User: The target is coenzyme PQQ synthesis protein D (PqqD) from Bacillota: MKLKNGIVTNSIDGESFAIATGEASKSFNGLIKNNPTAAYIFELLKTEQTEESIVKAMMDKYEVDEATVKADVNELLNLLKSKNLIEE

The starting antibody Fv, numbered sequentially along each chain, is: VH: EVQLVQSGAEVKKPGSSVKVSCKASGGSISSFPISWVRQAPGQGLEWMGGISLMVDVTNYAQKFQGRVTITADESTSTAYMELSSLRSEDTAVYYCARVDSNYGIRLYGIDSWGQGTLVTVSS VL: NFMLTQPHSVSESPGKTVTISCTRSSGNIGNHQVYWYQQRPGSAPTTVIYRGSRRPSGVPDRFSGSIDSSSNSASLTISGLKTEDEADYYCQSGDDSGYTGVFGGGTKLTVL

Computed backbone of the complex, before any changes:
Amino acid sequence: MKLKNGIVTNSIDGESFAIATGEASKSFNGLIKNNPTAAYIFELLKTEQTEESIVKAMMDKYEVDEATVKADVNELLNLLKSKNLIEE
Amino acid sequence: EVQLVQSGAEVKKPGSSVKVSCKASGGSISSFPISWVRQAPGQGLEWMGGISLMVDVTNYAQKFQGRVTITADESTSTAYMELSSLRSEDTAVYYCARVDSNYGIRLYGIDSWGQGTLVTVSS
Amino acid sequence: NFMLTQPHSVSESPGKTVTISCTRSSGNIGNHQVYWYQQRPGSAPTTVIYRGSRRPSGVPDRFSGSIDSSSNSASLTISGLKTEDEADYYCQSGDDSGYTGVFGGGTKLTVL
């Protein structure tokens, strides 16, 4: 899975990317700007990933336990799928 | 430490509406989701719905769809639950609750409960 | 659309151990968060287990939670039972979106 092509644009500040579409764009851009771990997951999703590869990448980068990371990754991925932002 | 303080008990007639408030202190409702849960006398807990300003989501249990409206005012850090077309079966204690969600996506899983608001529906 | 099934009641003597089950009717319980709440008579609920197995600050370590994906169930285990543990206990989980929560029917724990 990865983010759909053409969904991502430059951030409001020009230093990171942002979601360009729909009523949810403000919420996702706020999440990316204020949440480094969420922003990292969005960065990973620029390329093909599995839920397991994202969880592993998160555990390699941060001192967090697998249960917490798996739950947070799953919730974010399900939100992105529900908003039709993921290419599977 | 976040505390949730709810509005006082209400007595309502059938067919009317009630709006319960839930003020957060020690944190902003823009930083966590809020769930609403009710409990009729002698009954279990029932999830009604929730709101997350973090991801701009509001959702309701199917049972309450069309009768419940959940809103929030970020400037006063206050959430609201309005239940319309009240009937005697709506007599219950209504709780607001802070949801334990890192990204504010989930509308269930409670780490802090309001004190509850008794709503009595009687003629 | 799913249900969480709990036993209606359980009882055990002080000092013993009790386990309260919470079985999910559809979907894999291991893919969702599970919470446990304690409610003493006349009081608001309090959270005793969050995220399947973690204890909030102030909850005794004799309270533990677990997930068993093979039986599609969660369990609350209370060891060293005390009379103050007599309460109603509810599990809660949700759907794949996280936008809908469901409570179990509740379990009345009696400490004899």

Model: All structures and binding outcomes here are computed predictions, not assay results.

User: Heavy-chain Ser101 in CDR-H3 grazes target Glu75. Tag the prediction for Ser101 to Arg: better, worse or tie.

Model: Worse. The variant has no reliable pose, so the cause is uncertain, though arginine may be too bulky here. The starting design remains the template.

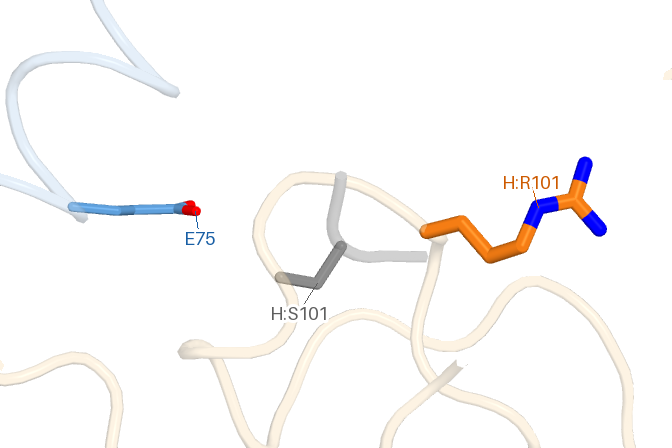
Heavy-chain Ser101 to Arg is overlaid on the template's pose near target Glu75, with the old side chain gray, the new orange and the target blue. Throughout, dashed lines are the polar contacts of just the one model drawn; the text goes by what most predictions agree on, which may be fewer bonds.

User: Heavy-chain Val55 in CDR-H2 rests against target Leu79. Would Val55 to Lys be predicted to bind better or worse?

Model: Worse than the template. Its placement is uncertain, but a charged side chain probably suits that leucine less than nonpolar valine does.

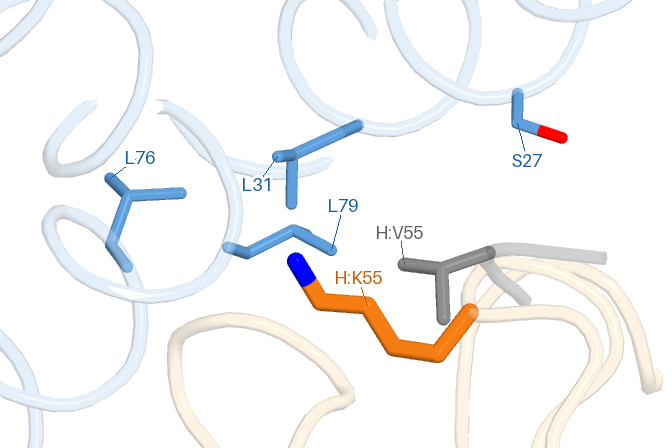
Heavy-chain Val55 to Lys is shown with target Ser27, Leu31, Leu76 and Leu79.

User: Heavy-chain Ile105 in CDR-H3 lies against target Glu75, Leu76 and Leu79. Does Ile105 to Val push predicted affinity up or down?

Model: Up, by a lot. Valine keeps the contacts with target Glu75 and Leu79, and being one carbon smaller may let the loop settle against this helix. This variant becomes the template.

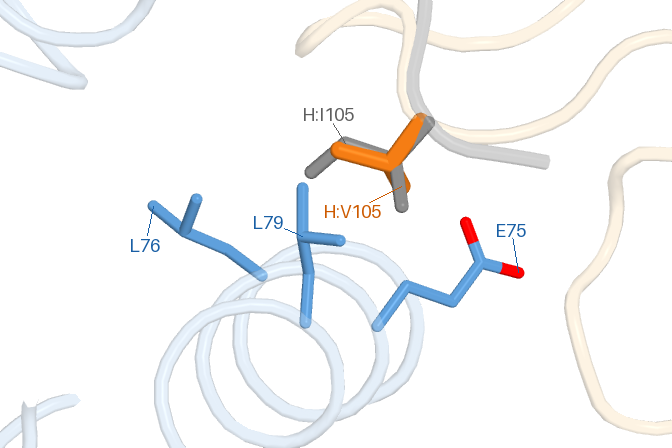
Heavy-chain Ile105 to Val is shown with target Glu75, Leu76 and Leu79.

User: Heavy-chain Met54 brushes target Ser27 and Leu31, and heavy-chain Asp56 brushes the same serine. How do you tag the prediction for Met54 to Leu plus Asp56 to Asn?

Model: Far worse. No dependable pose emerges to explain it, and neither CDR-H2 mutation can be blamed alone.

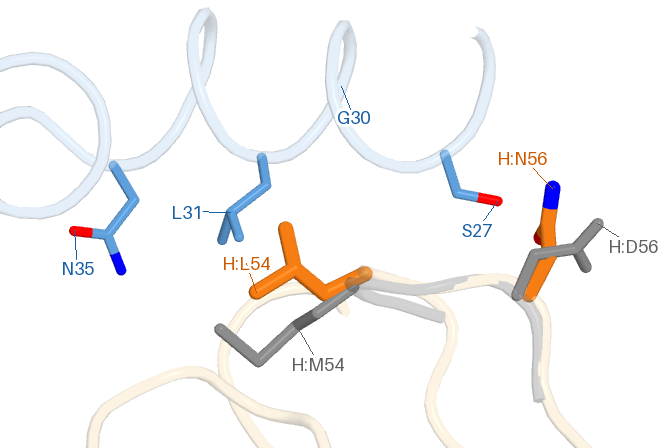
Heavy-chain Met54 to Leu and Asp56 to Asn are overlaid on the template's pose near target Ser27 and Leu31.

User: Would heavy-chain Asn102 to Ile and Tyr103 to Leu, with light-chain Arg54 to Asn, be expected to bind better or worse?

Model: In CDR-H3, Asn102 hydrogen-bonds to target Asn35 and Asp72. Its neighbor Tyr103 nestles among target Leu31, Asn35, Thr37, Ala38, Ile41, Asp72 and Leu76, hydrogen-bonding to the threonine. Light-chain Arg54 in CDR-L2 forms a salt bridge with target Asp65.

The prediction is far worse, with no clear pose. Removing three polar side chains together plausibly costs too many interactions.

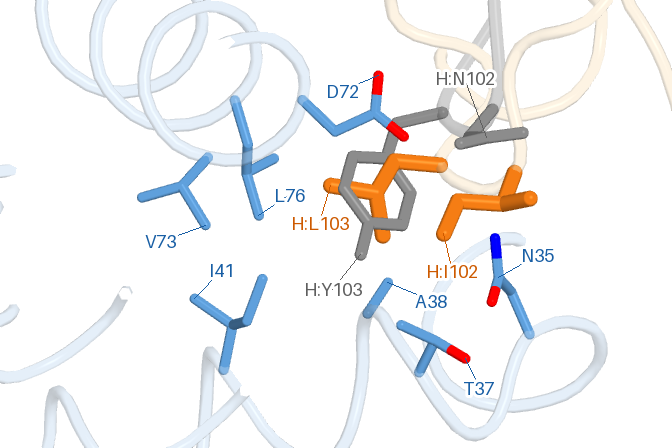
Heavy-chain Asn102 to Ile and Tyr103 to Leu are shown with target Asn35, Thr37 and Asp72.

User: Do heavy-chain Tyr103 to Phe and Val105 to Phe, with light-chain Gln33 to Tyr, move computed affinity up or down? The tyrosine fills that pocket, the valine meets target Glu75 and Leu79, and the CDR-L1 glutamine skims target Ala71.

Model: Sharply down, and the pose is unresolved. The lost hydroxyl or crowding by the added rings could be responsible.

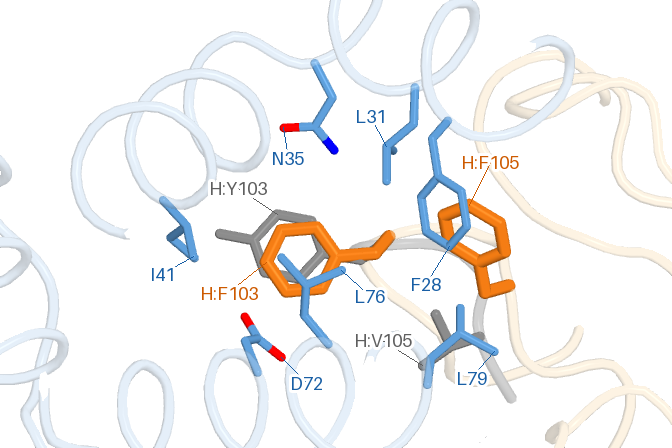
Heavy-chain Tyr103 to Phe and Val105 to Phe are shown with target Ile41, Leu76 and Leu79.

User: Heavy-chain Ser31 in CDR-H1 has no lasting target contact. Is Ser31 to Asn predicted better, worse or a tie?

Model: A tie. Asparagine finds no steady partner either, which probably explains it. The template keeps serine.

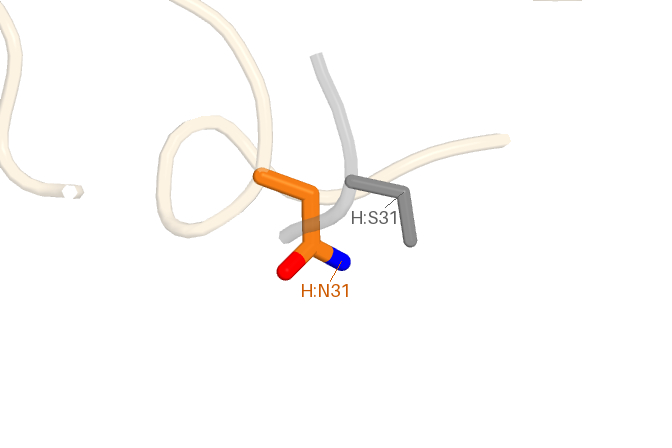
Heavy-chain Ser31 to Asn is shown with no target residue close enough to draw.

User: Would heavy-chain Val105 to Leu, where valine meets target Glu75 and Leu79, give better or worse modelled binding?

Model: Much worse, without a trustworthy pose. Valine outranks both isoleucine and leucine, suggesting that space here is tight.

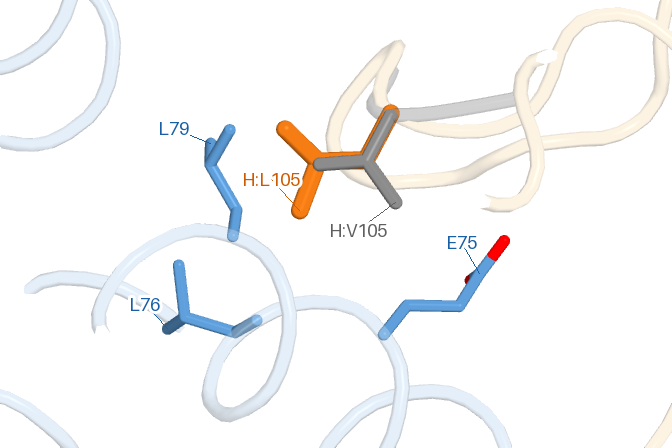
Heavy-chain Val105 to Leu is shown with target Glu75, Leu76 and Leu79.

User: Heavy-chain Ser101 grazes target Glu75, and heavy-chain Tyr103 bonds to target Thr37. Do Ser101 to Asp and Tyr103 to Phe raise or lower predicted affinity?

Model: They lower it greatly, leaving the pose uncertain. Phenylalanine lacks the hydrogen-bonding hydroxyl, and aspartate may repel target Glu75, but the two effects cannot be separated.

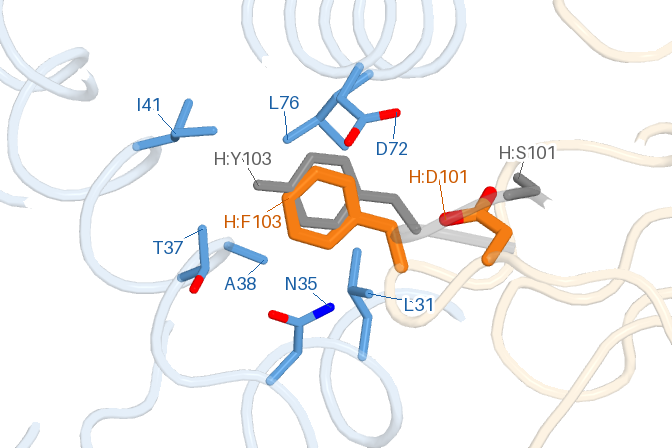
Heavy-chain Ser101 to Asp and Tyr103 to Phe are shown with target Thr37, Ile41 and Asp72.

User: Heavy-chain Met54 brushes target Ser27 and Leu31, while heavy-chain Arg106 in CDR-H3 forms a salt bridge with target Glu75. Tag the prediction for Met54 to Gly plus Arg106 to Ala.

Model: Far worse, with no reliable placement. Alanine cannot form the bridge, and glycine may loosen CDR-H2. Either could matter.

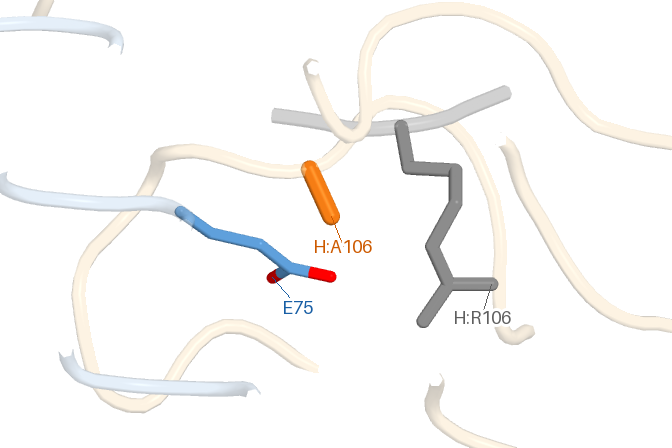
Heavy-chain Arg106 to Ala is shown with target Glu75.

User: Would heavy-chain Tyr103 to Trp, in the pocket around target Thr37, be predicted to bind better or worse?

Model: Far worse than the template. Tryptophan touches the same residues and also hydrogen-bonds to target Thr37, so the contacts do not explain the drop. Its larger ring may fit with strain.

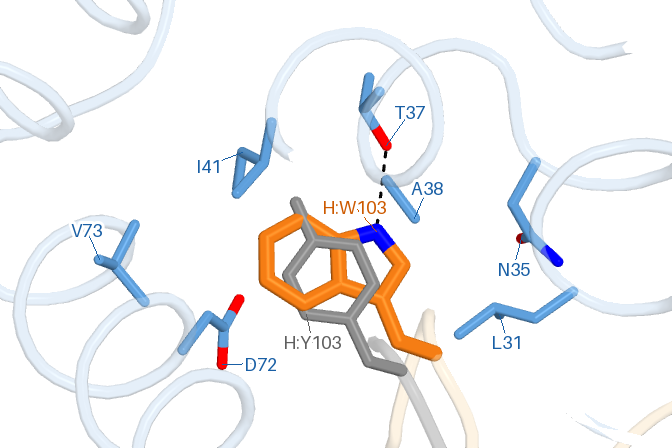
Heavy-chain Tyr103 to Trp is shown with target Thr37, Ala38, Ile41 and Asp72.

User: Heavy-chain Asp56 lightly touches target Ser27, and heavy-chain Tyr103 occupies the pocket. Do Asp56 to Glu and Tyr103 to Leu send expected affinity up or down?

Model: Far down. The pose shifts, glutamate lies against target Lys26, and leucine retains only target Asp72 and Leu76. An underfilled pocket is a plausible cause, though this pair does not isolate it.

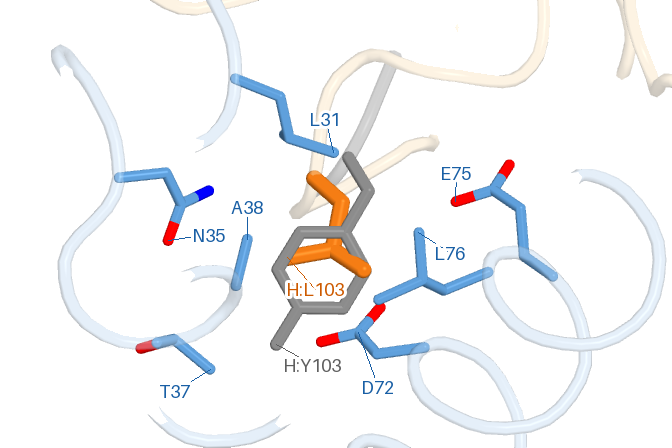
Heavy-chain Tyr103 to Leu is shown with target Thr37, Asp72 and Leu76.

User: Heavy-chain Ser31 lacks a steady partner, and light-chain Tyr99 in CDR-L3 skims target Leu79. Which tag fits the prediction for Ser31 to Asn plus Tyr99 to Lys?

Model: Better, and both mutations enter the template. Asparagine just reaches target Asn34, while lysine brushes target Leu79 and Ser82. Since the asparagine alone ties, lysine probably drives the gain, though such faint contacts hardly explain it.

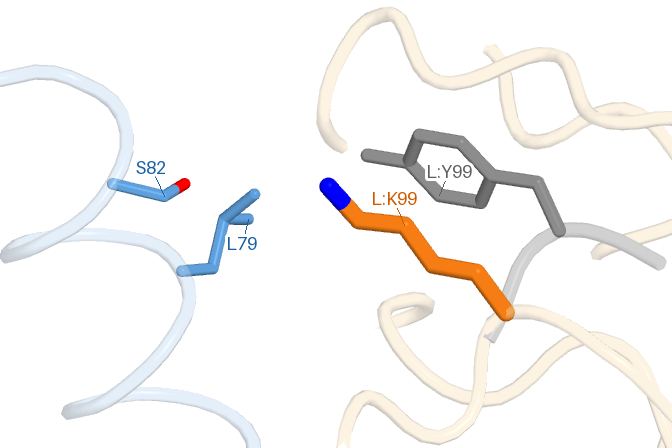
Light-chain Tyr99 to Lys is shown with target Leu79 and Ser82.

User: In this template, heavy-chain Asp56 hydrogen-bonds to target Ser27, heavy-chain Asn102 has a backbone hydrogen bond with target Asn35, and light-chain Arg54 pairs with target Asp65. Would Asp56 to Glu, Asn102 to Arg and Arg54 to Lys together give better or worse predicted binding?

Model: Better, so all three carry forward. Glutamate rests on target Ser27, and lysine preserves the salt bridge. Arginine keeps the backbone bond and lies against target Asp72, while heavy-chain Val105 loses a contact with target Leu76. Positive charge near that aspartate may help, but no single mutation can take the credit.

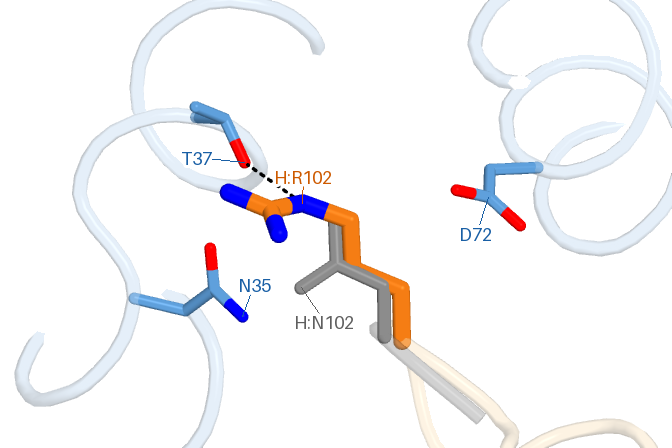
Heavy-chain Asn102 to Arg is shown with target Asn35, Thr37 and Asp72.

User: Heavy-chain Tyr103 now contacts target Asn35, Thr37, Ala38, Ile41, Asp72 and Leu76. Does Tyr103 to Leu alone push computed affinity up or down?

Model: Steeply down. Leucine loses target Asn35, Ile41 and the hydrogen bond to Thr37. Light-chain Gln33 and Arg51 gain contacts with target Ala71 and Thr68, respectively, but these apparently cannot replace tyrosine's reach and hydroxyl.

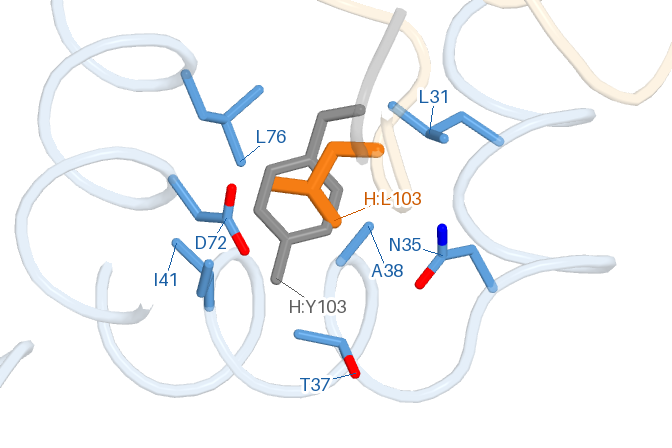
Heavy-chain Tyr103 to Leu is shown with target Asn35, Thr37 and Ile41.

User: Tag the prediction for heavy-chain Leu53 to Thr, Arg102 to Lys and Arg106 to Lys. The CDR-H2 leucine has no stable target contact, the first arginine meets target Asn35 and Asp72, and the second bridges to target Glu75.

Model: Far worse. Threonine finds no partner. Heavy-chain Lys102 stays against target Asp72 but bonds through the backbone to target Glu75 instead of Asn35. Heavy-chain Lys106 touches that glutamate without a salt bridge. The lost bridge may contribute, despite new contacts elsewhere with target Ser27, Ala71 and Asn78.

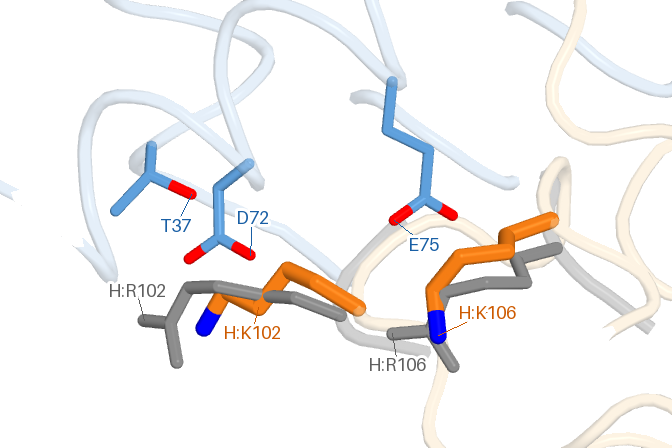
Heavy-chain Arg102 to Lys and Arg106 to Lys are shown with target Thr37, Asp72 and Glu75.

User: Heavy-chain Val55 leans on target Leu79, and heavy-chain Arg106 pairs with target Glu75. Do Val55 to Ser and Arg106 to Lys take predicted affinity up or down?

Model: Down by a wide margin. Serine only skims target Leu79 and Lys83, and lysine has a backbone hydrogen bond with target Glu75 in place of the bridge. Weaker packing and charge pairing probably outweigh a new contact between light-chain Gln33 and target Ala71.

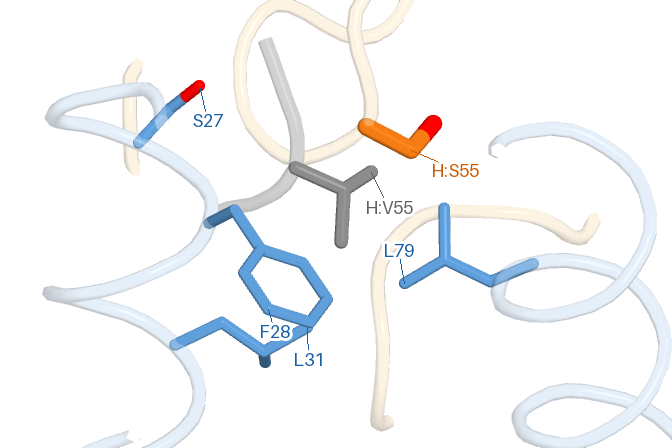
Heavy-chain Val55 to Ser is shown with target Ser27, Phe28, Leu31 and Leu79.

User: Which design ranks best overall?

Model: The current template, predicted to bind far better than the start and with a confidently modelled interface. It carries heavy-chain Ser31 to Asn, Asp56 to Glu, Asn102 to Arg and Ile105 to Val, plus light-chain Arg54 to Lys and Tyr99 to Lys.

Its sequence is: VH: EVQLVQSGAEVKKPGSSVKVSCKASGGSISNFPISWVRQAPGQGLEWMGGISLMVEVTNYAQKFQGRVTITADESTSTAYMELSSLRSEDTAVYYCARVDSRYGVRLYGIDSWGQGTLVTVSS VL: NFMLTQPHSVSESPGKTVTISCTRSSGNIGNHQVYWYQQRPGSAPTTVIYRGSKRPSGVPDRFSGSIDSSSNSASLTISGLKTEDEADYYCQSGDDSGKTGVFGGGTKLTVL

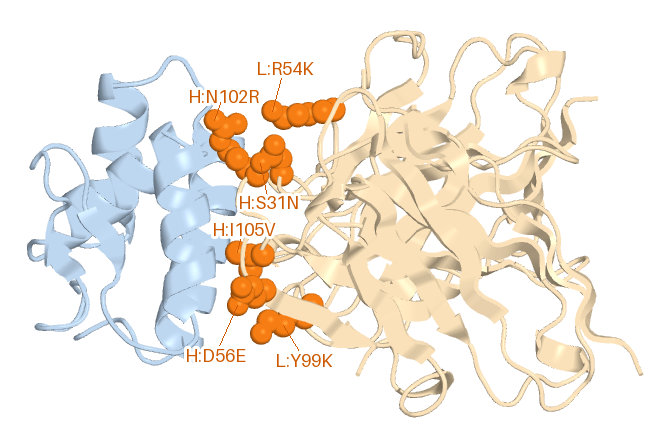
The final complex shows the target in pale blue and the binder in pale orange, with side chains that differ from the start as orange spheres.

User: What does this target want from a binder?

Model: The predictions favor an interface centered on CDR-H3. Heavy-chain Tyr103 fills the pocket and hydrogen-bonds to target Thr37, and every variant replacing it ranks far lower. Small nonpolar valines at heavy-chain positions 55 and 105 suit the surface around target Leu79.

They also favor positive side chains facing the target's acidic residues: heavy-chain Arg106 at target Glu75, heavy-chain Arg102 and light-chain Arg51 at target Asp72, and lysine or arginine at light-chain position 54 for target Asp65.

On the heavy chain, the predictions argue against anything larger than valine at 105, lysine at 55 and arginine at 101. Replacing heavy-chain Arg106, even with lysine, also looks unfavorable, though that evidence comes only from combined mutations.